Designing a nanobody against a Bacillota monooxygenase

The nanobody covered a helical, partly hydrophobic surface and a neighbouring strand on its target, a Bacillota protein of the antibiotic biosynthesis monooxygenase subfamily. All structures and binding outcomes here were computed predictions, not measurements.

Target sequence: MTLVITENIVSNREEYLKLARAFAEDGRNDKGCHGMEVYLDPEKTDTVVFVSTWDAKEDFLGHVHGPSFAKHIPGMAPYYVSGSDRVLVDGL

Starting nanobody: QVQLQESGGGLVQPGGSLRLSCAASGGTLDVYVSSWVRQAPGEGREWVSSITGRPGGTFYADSVKGRFTIARDNVKNTLYLLMDSLKSDDTAVYYCAKFSRDPDGKNYFHWGQGTQVTVSS

The two are predicted to dock like this:
């Protein structure tokens, strides 16, 4: 099980959130995805966080090179300032 | 550092065709998606088309399906947009964009300077 936390700093959080929800709706159907949820940071009002879980790291890599990503991510570009992800595995 | 430069824009009559090019140099090798995005006067940016780095294909906004074709030449490191059956509504500045990740987990959008497409009768 692989957990991915993706933090995005954005210029218009309200508009970005609409796009992020549509992206997560498609993305959670990608191969090996067990969930993809969007969270807001109540203290950092320019931040939107994706939390997603995958069978393996390879499934996450398939997602970022795959159709849901290619369809949705370009439309988010106008609001995108910076971002990063952390790829974590269970300790079992 | 990635640099993107668009070319191939111009003035064309309705029903005409253009081919846009986006030459890429420098920068990150792990490109997740390459895209065309356009901006008409007084409007926000509108996604046009994307191509994946893996088998999964090409994608188009409904407004351009069947008329536009995205392609890339990995030898020339160049992204293309073939535009057919152009309409006045296609008038915009067209930007090349790439989304990539570095080894440390940071994500980047890279943008070109844009090329103007004008469709007028």
């Amino acid at each position: 099980m692989t957990l991915v936390i993706t933090e995005n700093i954005v210029s218009n959080r309200e508009e970005y959130l609409k796009l992020a929800r549509a992206f997560a709706e498609d993305g959670r159907n990608d191969k090996g995805c067990h969930g993809m949820e969007v969270y807001l940071d109540p203290e950092k009002t320019d931040t939107v966080v994706f939390v997603s879980t995958w069978d393996a790291k390879e499934d996450f890599l398939g997602h970022v090179h795959g159709p849901s990503f290619a369809k949705h991510i370009p439309g988010m570009a106008p609001y995108y300032v910076s971002g990063s992800d952390r790829v974590l595995v269970d300790g079992l | 550092q990635v640099q993107l430069q668009e070319s191939g824009g111009g003035l064309v009559q309705p029903g005409g065709s253009l081919r846009l090019s986006c030459a890429a140099s420098g920068g990150t090798l792990d490109v997740y998606v390459s895209s065309w995005v356009r901006q008409a006067p007084g409007e926000g940016r509108e996604w046009v088309s994307s191509i994946t780095g893996r088998p999964g294909g090409t994608f188009y906004a409904d407004s351009v399906k069947g008329r536009f074709t995205i392609a890339r030449d990995n030898v020339k490191n160049t992204l293309y947009l073939l535009m057919d059956s152009l309409k006045s509504d296609d008038t915009a500045v067209y930007y090349c964009a790439k989304f990539s990740r570095d080894p440390d987990g940071k994500n980047y959008f890279h943008w070109g300077q844009g090329t103007q497409v004008t469709v007028s009768s």

Numbering runs sequentially along each chain, without an antibody scheme. Initially, the binder's CDR1 and CDR2 loops lay around target His65 and Ala70, while CDR3 reached from target Phe69 to the strand carrying Asp85. Each candidate mutated the best design so far and was compared with it.

With Tyr32Leu in CDR1 and Thr52Ser in CDR2, predicted affinity rose. Leucine stayed against target Val64 and His65 but lost Phe69, while serine gave up packing on target His65 and Gly66. Binder Trp47 and Ser50 gained contacts around target Pro74, so the smaller side chains may have let the nanobody settle differently. Both mutations were kept.

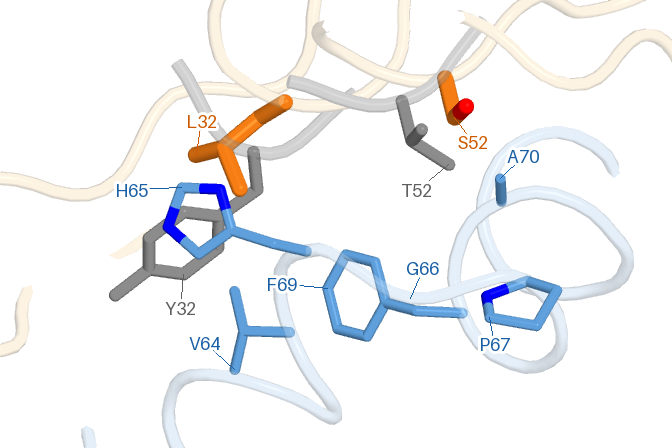
Tyr32Leu and Thr52Ser near target His65 and Phe69, with old side chains gray, new ones orange and target residues blue. Here and below, any dashes link polar atoms that lie close in one sampled model; some don't hold up in repeat predictions, and the text doesn't count them.

The candidate carrying Arg101Met and Asn107Thr in CDR3 was predicted to bind far worse. Uncharged methionine could not keep arginine's salt bridge to target Asp85, and threonine's new hydrogen bonds to target Tyr80 and Gly83 apparently did not compensate.

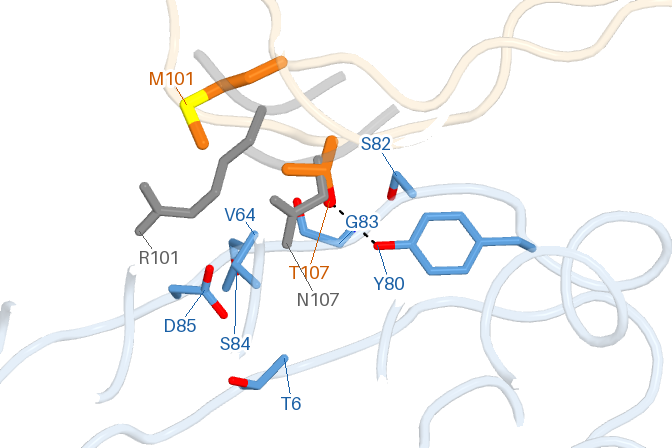
Arg101Met and Asn107Thr near target Tyr80, Gly83 and Asp85.

Val31Leu in CDR1, with Ser50Asp and Ser52Glu in CDR2, greatly underperformed in silico. The nanobody could not be placed reliably. Binder Ser50 had hydrogen-bonded to the backbone of target Ala70, where added carboxylates may have been costly to strip of water.

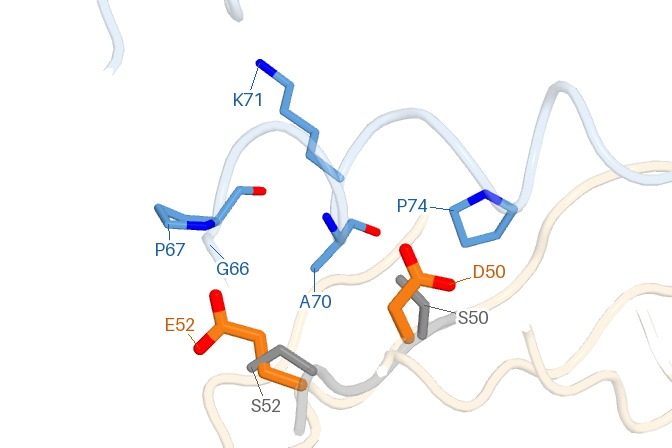
Ser50Asp and Ser52Glu near target Gly66, Ala70 and Pro74.

Pairing Arg101Phe with Asn107Thr sharply lowered predicted affinity. The salt bridge to target Asp85 disappeared again, and phenylalanine found no lasting partner. This time threonine also lost the backbone hydrogen bond to target Gly83.

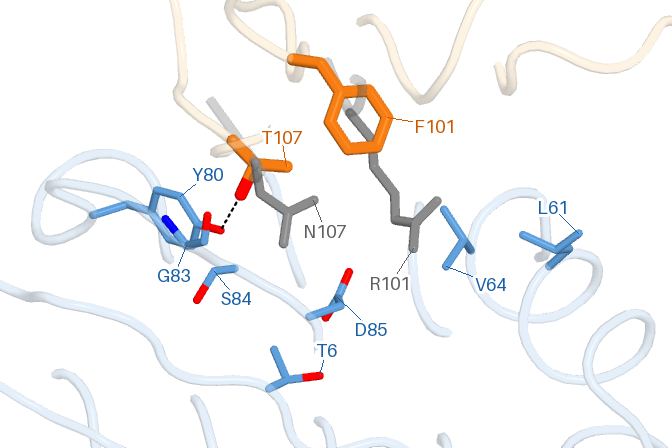
Arg101Phe and Asn107Thr near target Gly83 and Asp85.

Phe59Leu in CDR2 and Phe109His in CDR3 were together predicted to be strongly deleterious. The original rings had covered separate patches, around target Pro67 and Ile73 respectively. Smaller or more polar replacements may have covered them poorly, but no dependable complex emerged to show this.

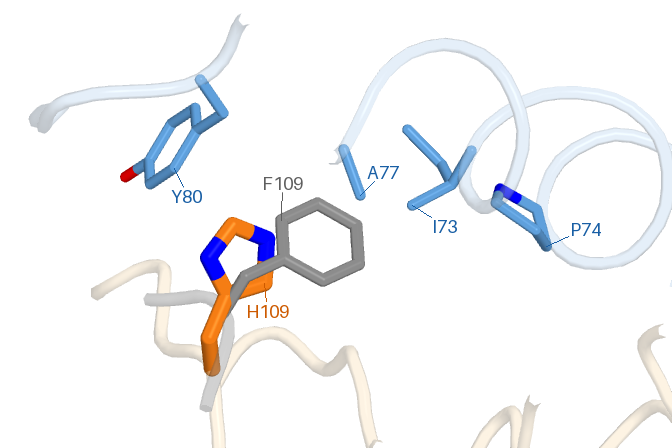
Phe109His near target Ile73, Ala77 and Tyr80.

After Phe99Ile and Arg101Gly in CDR3, predicted affinity fell steeply. The binding arrangement became uncertain, plausibly because the pair removed both a ring resting on target Phe69 and Ile73 and the charge facing target Asp85.

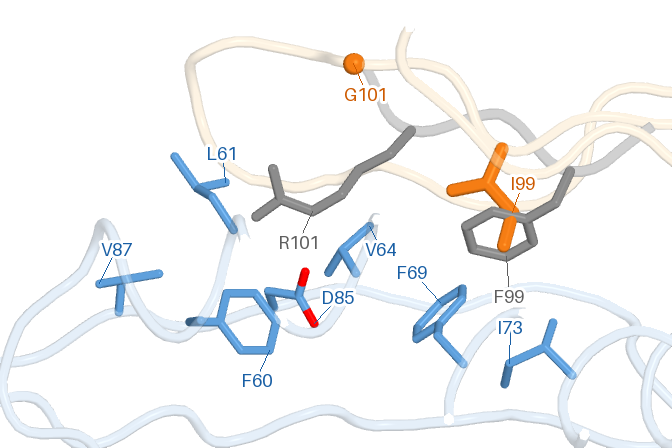
Phe99Ile and Arg101Gly near target Phe69, Ile73 and Asp85.

Ser35Arg in CDR1 and Asp104Ser in CDR3 gave much worse predicted binding, with no trustworthy placement. Binder Asp104 had only grazed target Asp85, whereas Ser35 sat against target Pro74, so crowding by the long arginine was a plausible cause.

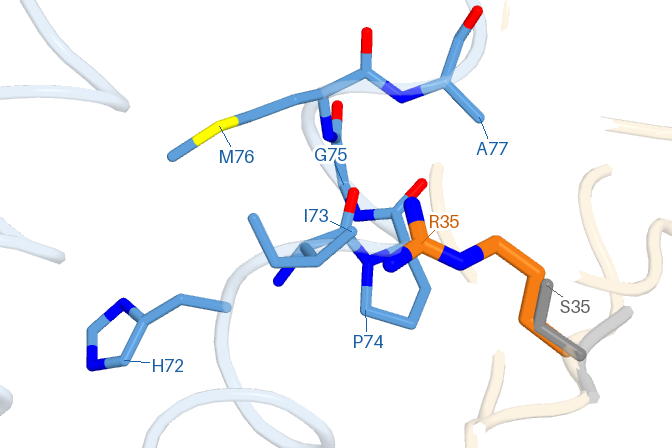
Ser35Arg near target Pro74, with the variant laid onto the earlier design's pose.

A candidate combining Val31Ile in CDR1 with Gly53Ser and Gly57Val in CDR2 greatly outperformed the best design so far in silico. Neither glycine had engaged the target consistently. Now Ser53 made a backbone hydrogen bond to target His65, and Val57 rested on target Pro67. Ile31 remained peripheral, while neighbouring Asp30 gained a hydrogen bond to target His65. Replacing flexible glycines may have steadied CDR2. All three mutations were carried forward.

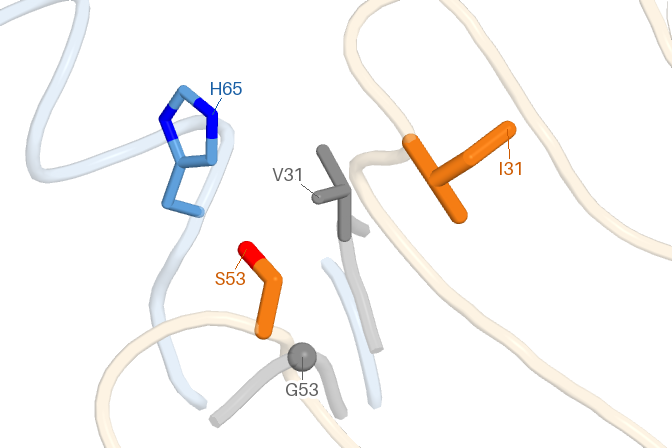
Gly53Ser and Val31Ile near target His65.

Leu32Ile with Phe59Tyr was predicted to bind much worse. Isoleucine retained leucine's partners, but tyrosine lost target Pro67 and Lys71, keeping only Ala70. Binder Ser53 and Arg54 also lost their backbone bonds to target His65, suggesting that CDR2 had shifted.

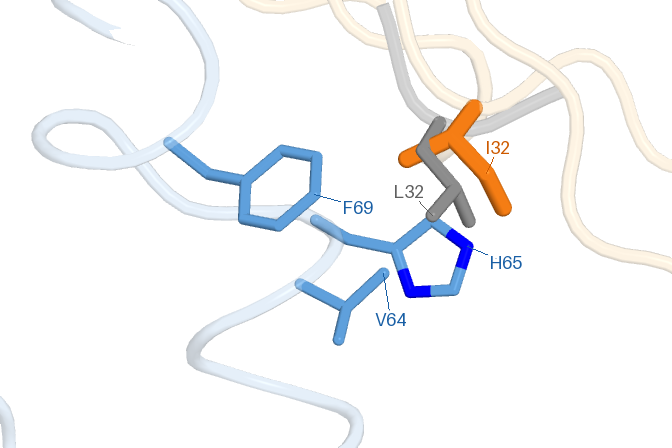
Leu32Ile near target Val64, His65 and Phe69.

Ser53Tyr, joined by Arg101Lys and Lys106Gln in CDR3, underperformed by a wide margin in silico. Lys101 preserved the salt bridge to target Asp85, and binder position 106 stayed marginal. The likelier trouble was the bulky tyrosine, which leaned on target His65 without serine's backbone hydrogen bond.

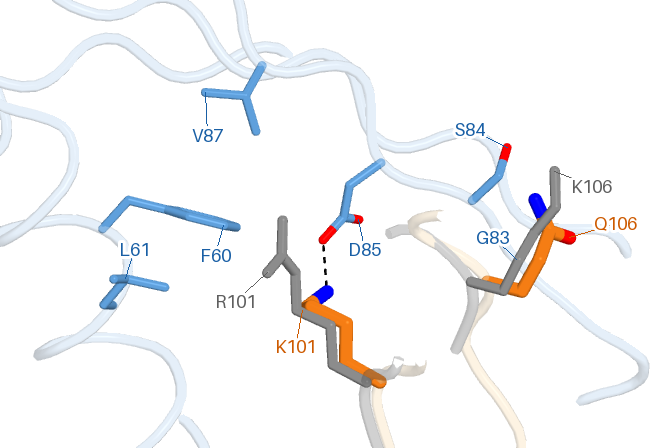
Arg101Lys and Lys106Gln near target Gly83, Ser84 and Asp85.

Ser52Phe in CDR2 and Gly105Leu in CDR3 brought a large fall in predicted affinity. Phenylalanine exchanged target Gly66 for a broader patch including His65 and Phe69, but binder Asp30 lost its hold on that histidine. Leucine lacked glycine's backbone bond to target Asp85. Extra packing seemed a poor trade for these hydrogen bonds.

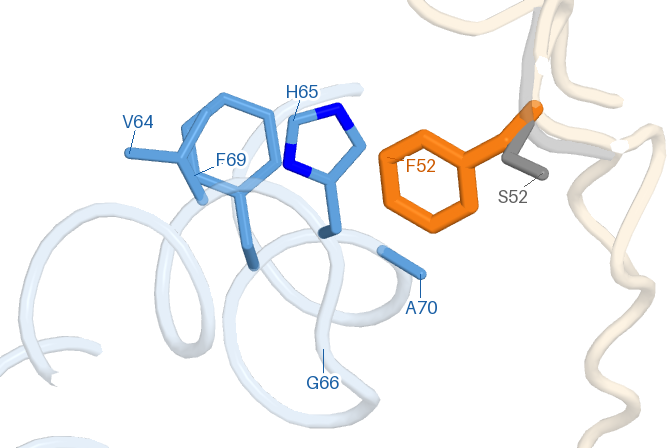
Ser52Phe near target His65 and Phe69, with the old binder laid onto the new pose.

The CDR2 pair Ser50Gln and Phe59Thr was predicted to be deleterious. Glutamine still met target Pro74 but lost the hydrogen bond to target Ala70. Threonine, probably too short, abandoned the ring's contacts with target Pro67, Ala70 and Lys71.

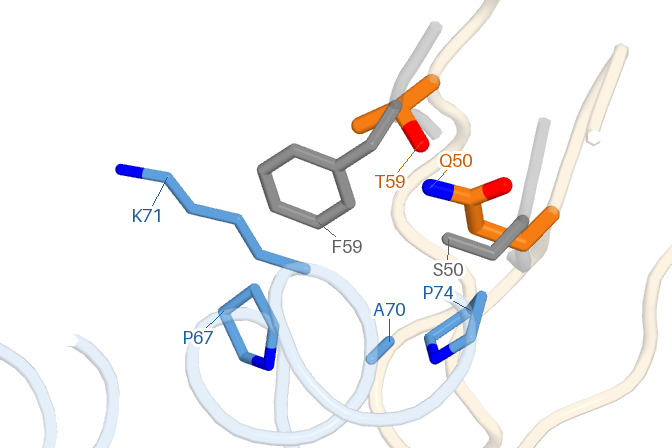
Ser50Gln and Phe59Thr near target Pro67, Ala70 and Pro74.

With Asn107Tyr and Phe109Trp in CDR3, the nanobody was predicted to bind better. Tyrosine kept the backbone bond to target Gly83 and lost the one to Tyr80, but reached target Phe69, lay along the strand and hydrogen-bonded to Asp85. Tryptophan covered the same hydrophobic patch as phenylalanine. Larger aromatic surfaces may have filled the interface better, though neither mutation was tested alone. Both were retained.

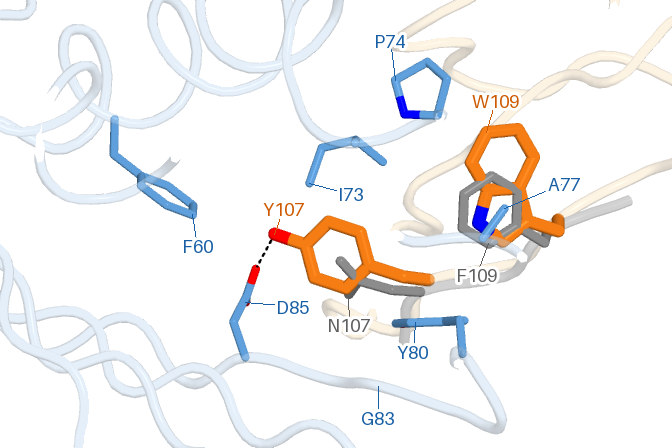
Asn107Tyr and Phe109Trp near target Ile73, Tyr80 and Asp85.

Asp30Phe and Val33Trp in CDR1, together with Ser53Leu, caused predicted affinity to drop sharply. Phe30 and Leu53 disengaged, forfeiting hydrogen bonds to target His65. Tryptophan gained a bond to the backbone of target Val64 but left target Pro74, and its bulk may have displaced its neighbours.

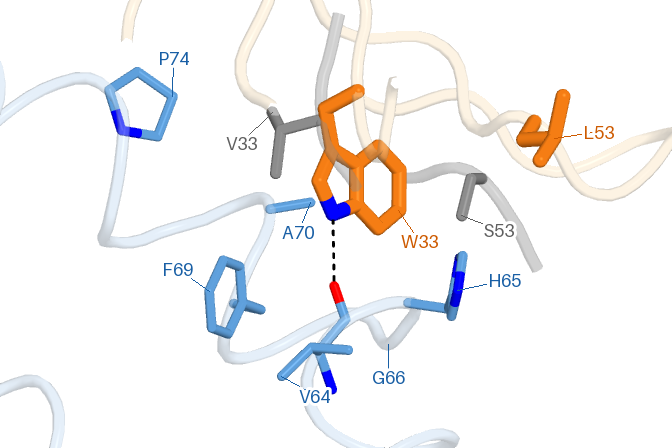
Val33Trp and Ser53Leu near target Val64, His65 and Phe69.

Leu32Pro with Arg101Met underperformed in silico. Proline stayed against target Val64 and His65 but no longer reached Phe69, while methionine offered only glancing contacts in place of the salt bridge to target Asp85. Either loss could have mattered.

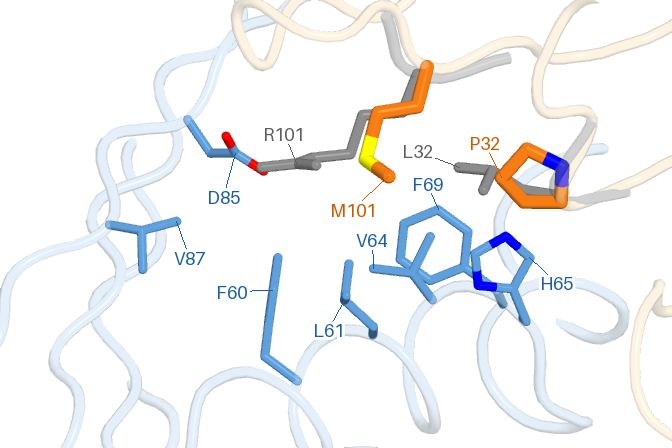
Leu32Pro and Arg101Met near target Val64, Phe69 and Asp85.

Val57Thr and Tyr107Phe were together predicted to be roughly neutral. Threonine, similar in shape to valine, still met target Pro67. Phenylalanine kept tyrosine's packing and backbone bond but lost its hydrogen bond to target Asp85, suggesting that the ring mattered more than the hydroxyl. Neither mutation was adopted.

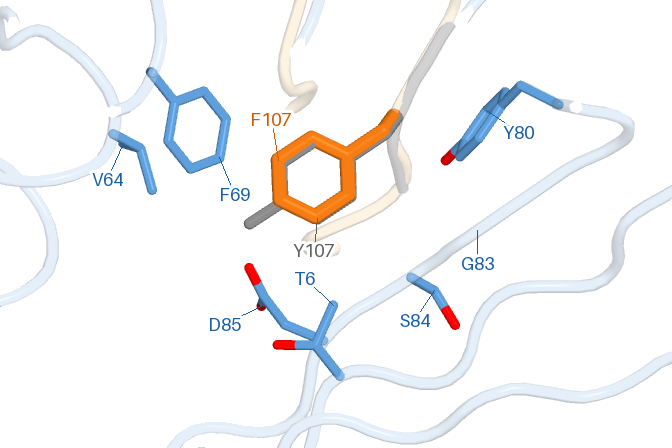
Tyr107Phe near target Phe69, Gly83 and Asp85.

The candidate with Ser53Gly, Tyr107Arg and Trp109Phe was predicted to bind far worse. Arginine gained a salt bridge to target Asp85 and hydrogen bonds to target Glu7, Asn8 and Tyr80, but left Phe69. Glycine lost the bonds to target His65, and phenylalanine lost target Pro74. The added polar contacts apparently could not offset these losses.

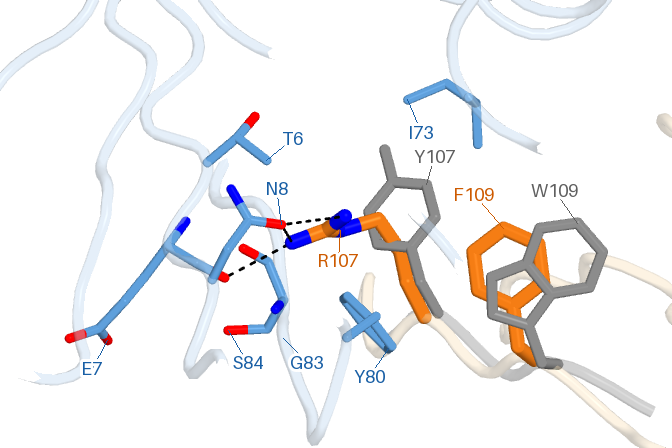
Tyr107Arg and Trp109Phe near target Glu7, Asn8 and Tyr80.

The best design overall carried Val31Ile, Tyr32Leu, Thr52Ser, Gly53Ser, Gly57Val, Asn107Tyr and Phe109Trp. It was predicted to bind far better than the starting nanobody, with a confidently modelled interface.

Final sequence: QVQLQESGGGLVQPGGSLRLSCAASGGTLDILVSSWVRQAPGEGREWVSSISSRPGVTFYADSVKGRFTIARDNVKNTLYLLMDSLKSDDTAVYYCAKFSRDPDGKYYWHWGQGTQVTVSS

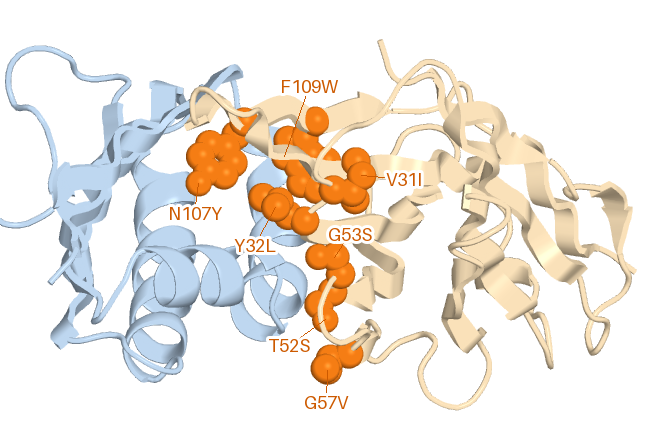
The final complex, with the target pale blue, the binder pale orange and mutated side chains as orange spheres.

Because mutations came in groups, preferences at single positions remained inferences. Around target His65, the predictions favored compact polar binder residues, Asp30, Ser52 and Ser53, with backbone hydrogen bonds from Ser53 and Arg54. Along the helical surface they favored hydrophobic cover from binder Leu32, Val33, Phe59, Phe99 and Trp109, valine or threonine at 57, and small serines at 35 and 50. At the target strand they favored binder Arg101 opposite Asp85, glycine at 105 and an aromatic ring at 107. They disfavored candidates that put bulk or charge into the serine sites, shrank the interface rings, or gave up the salt bridge to target Asp85 or the backbone bonds to target His65, even when new contacts appeared elsewhere.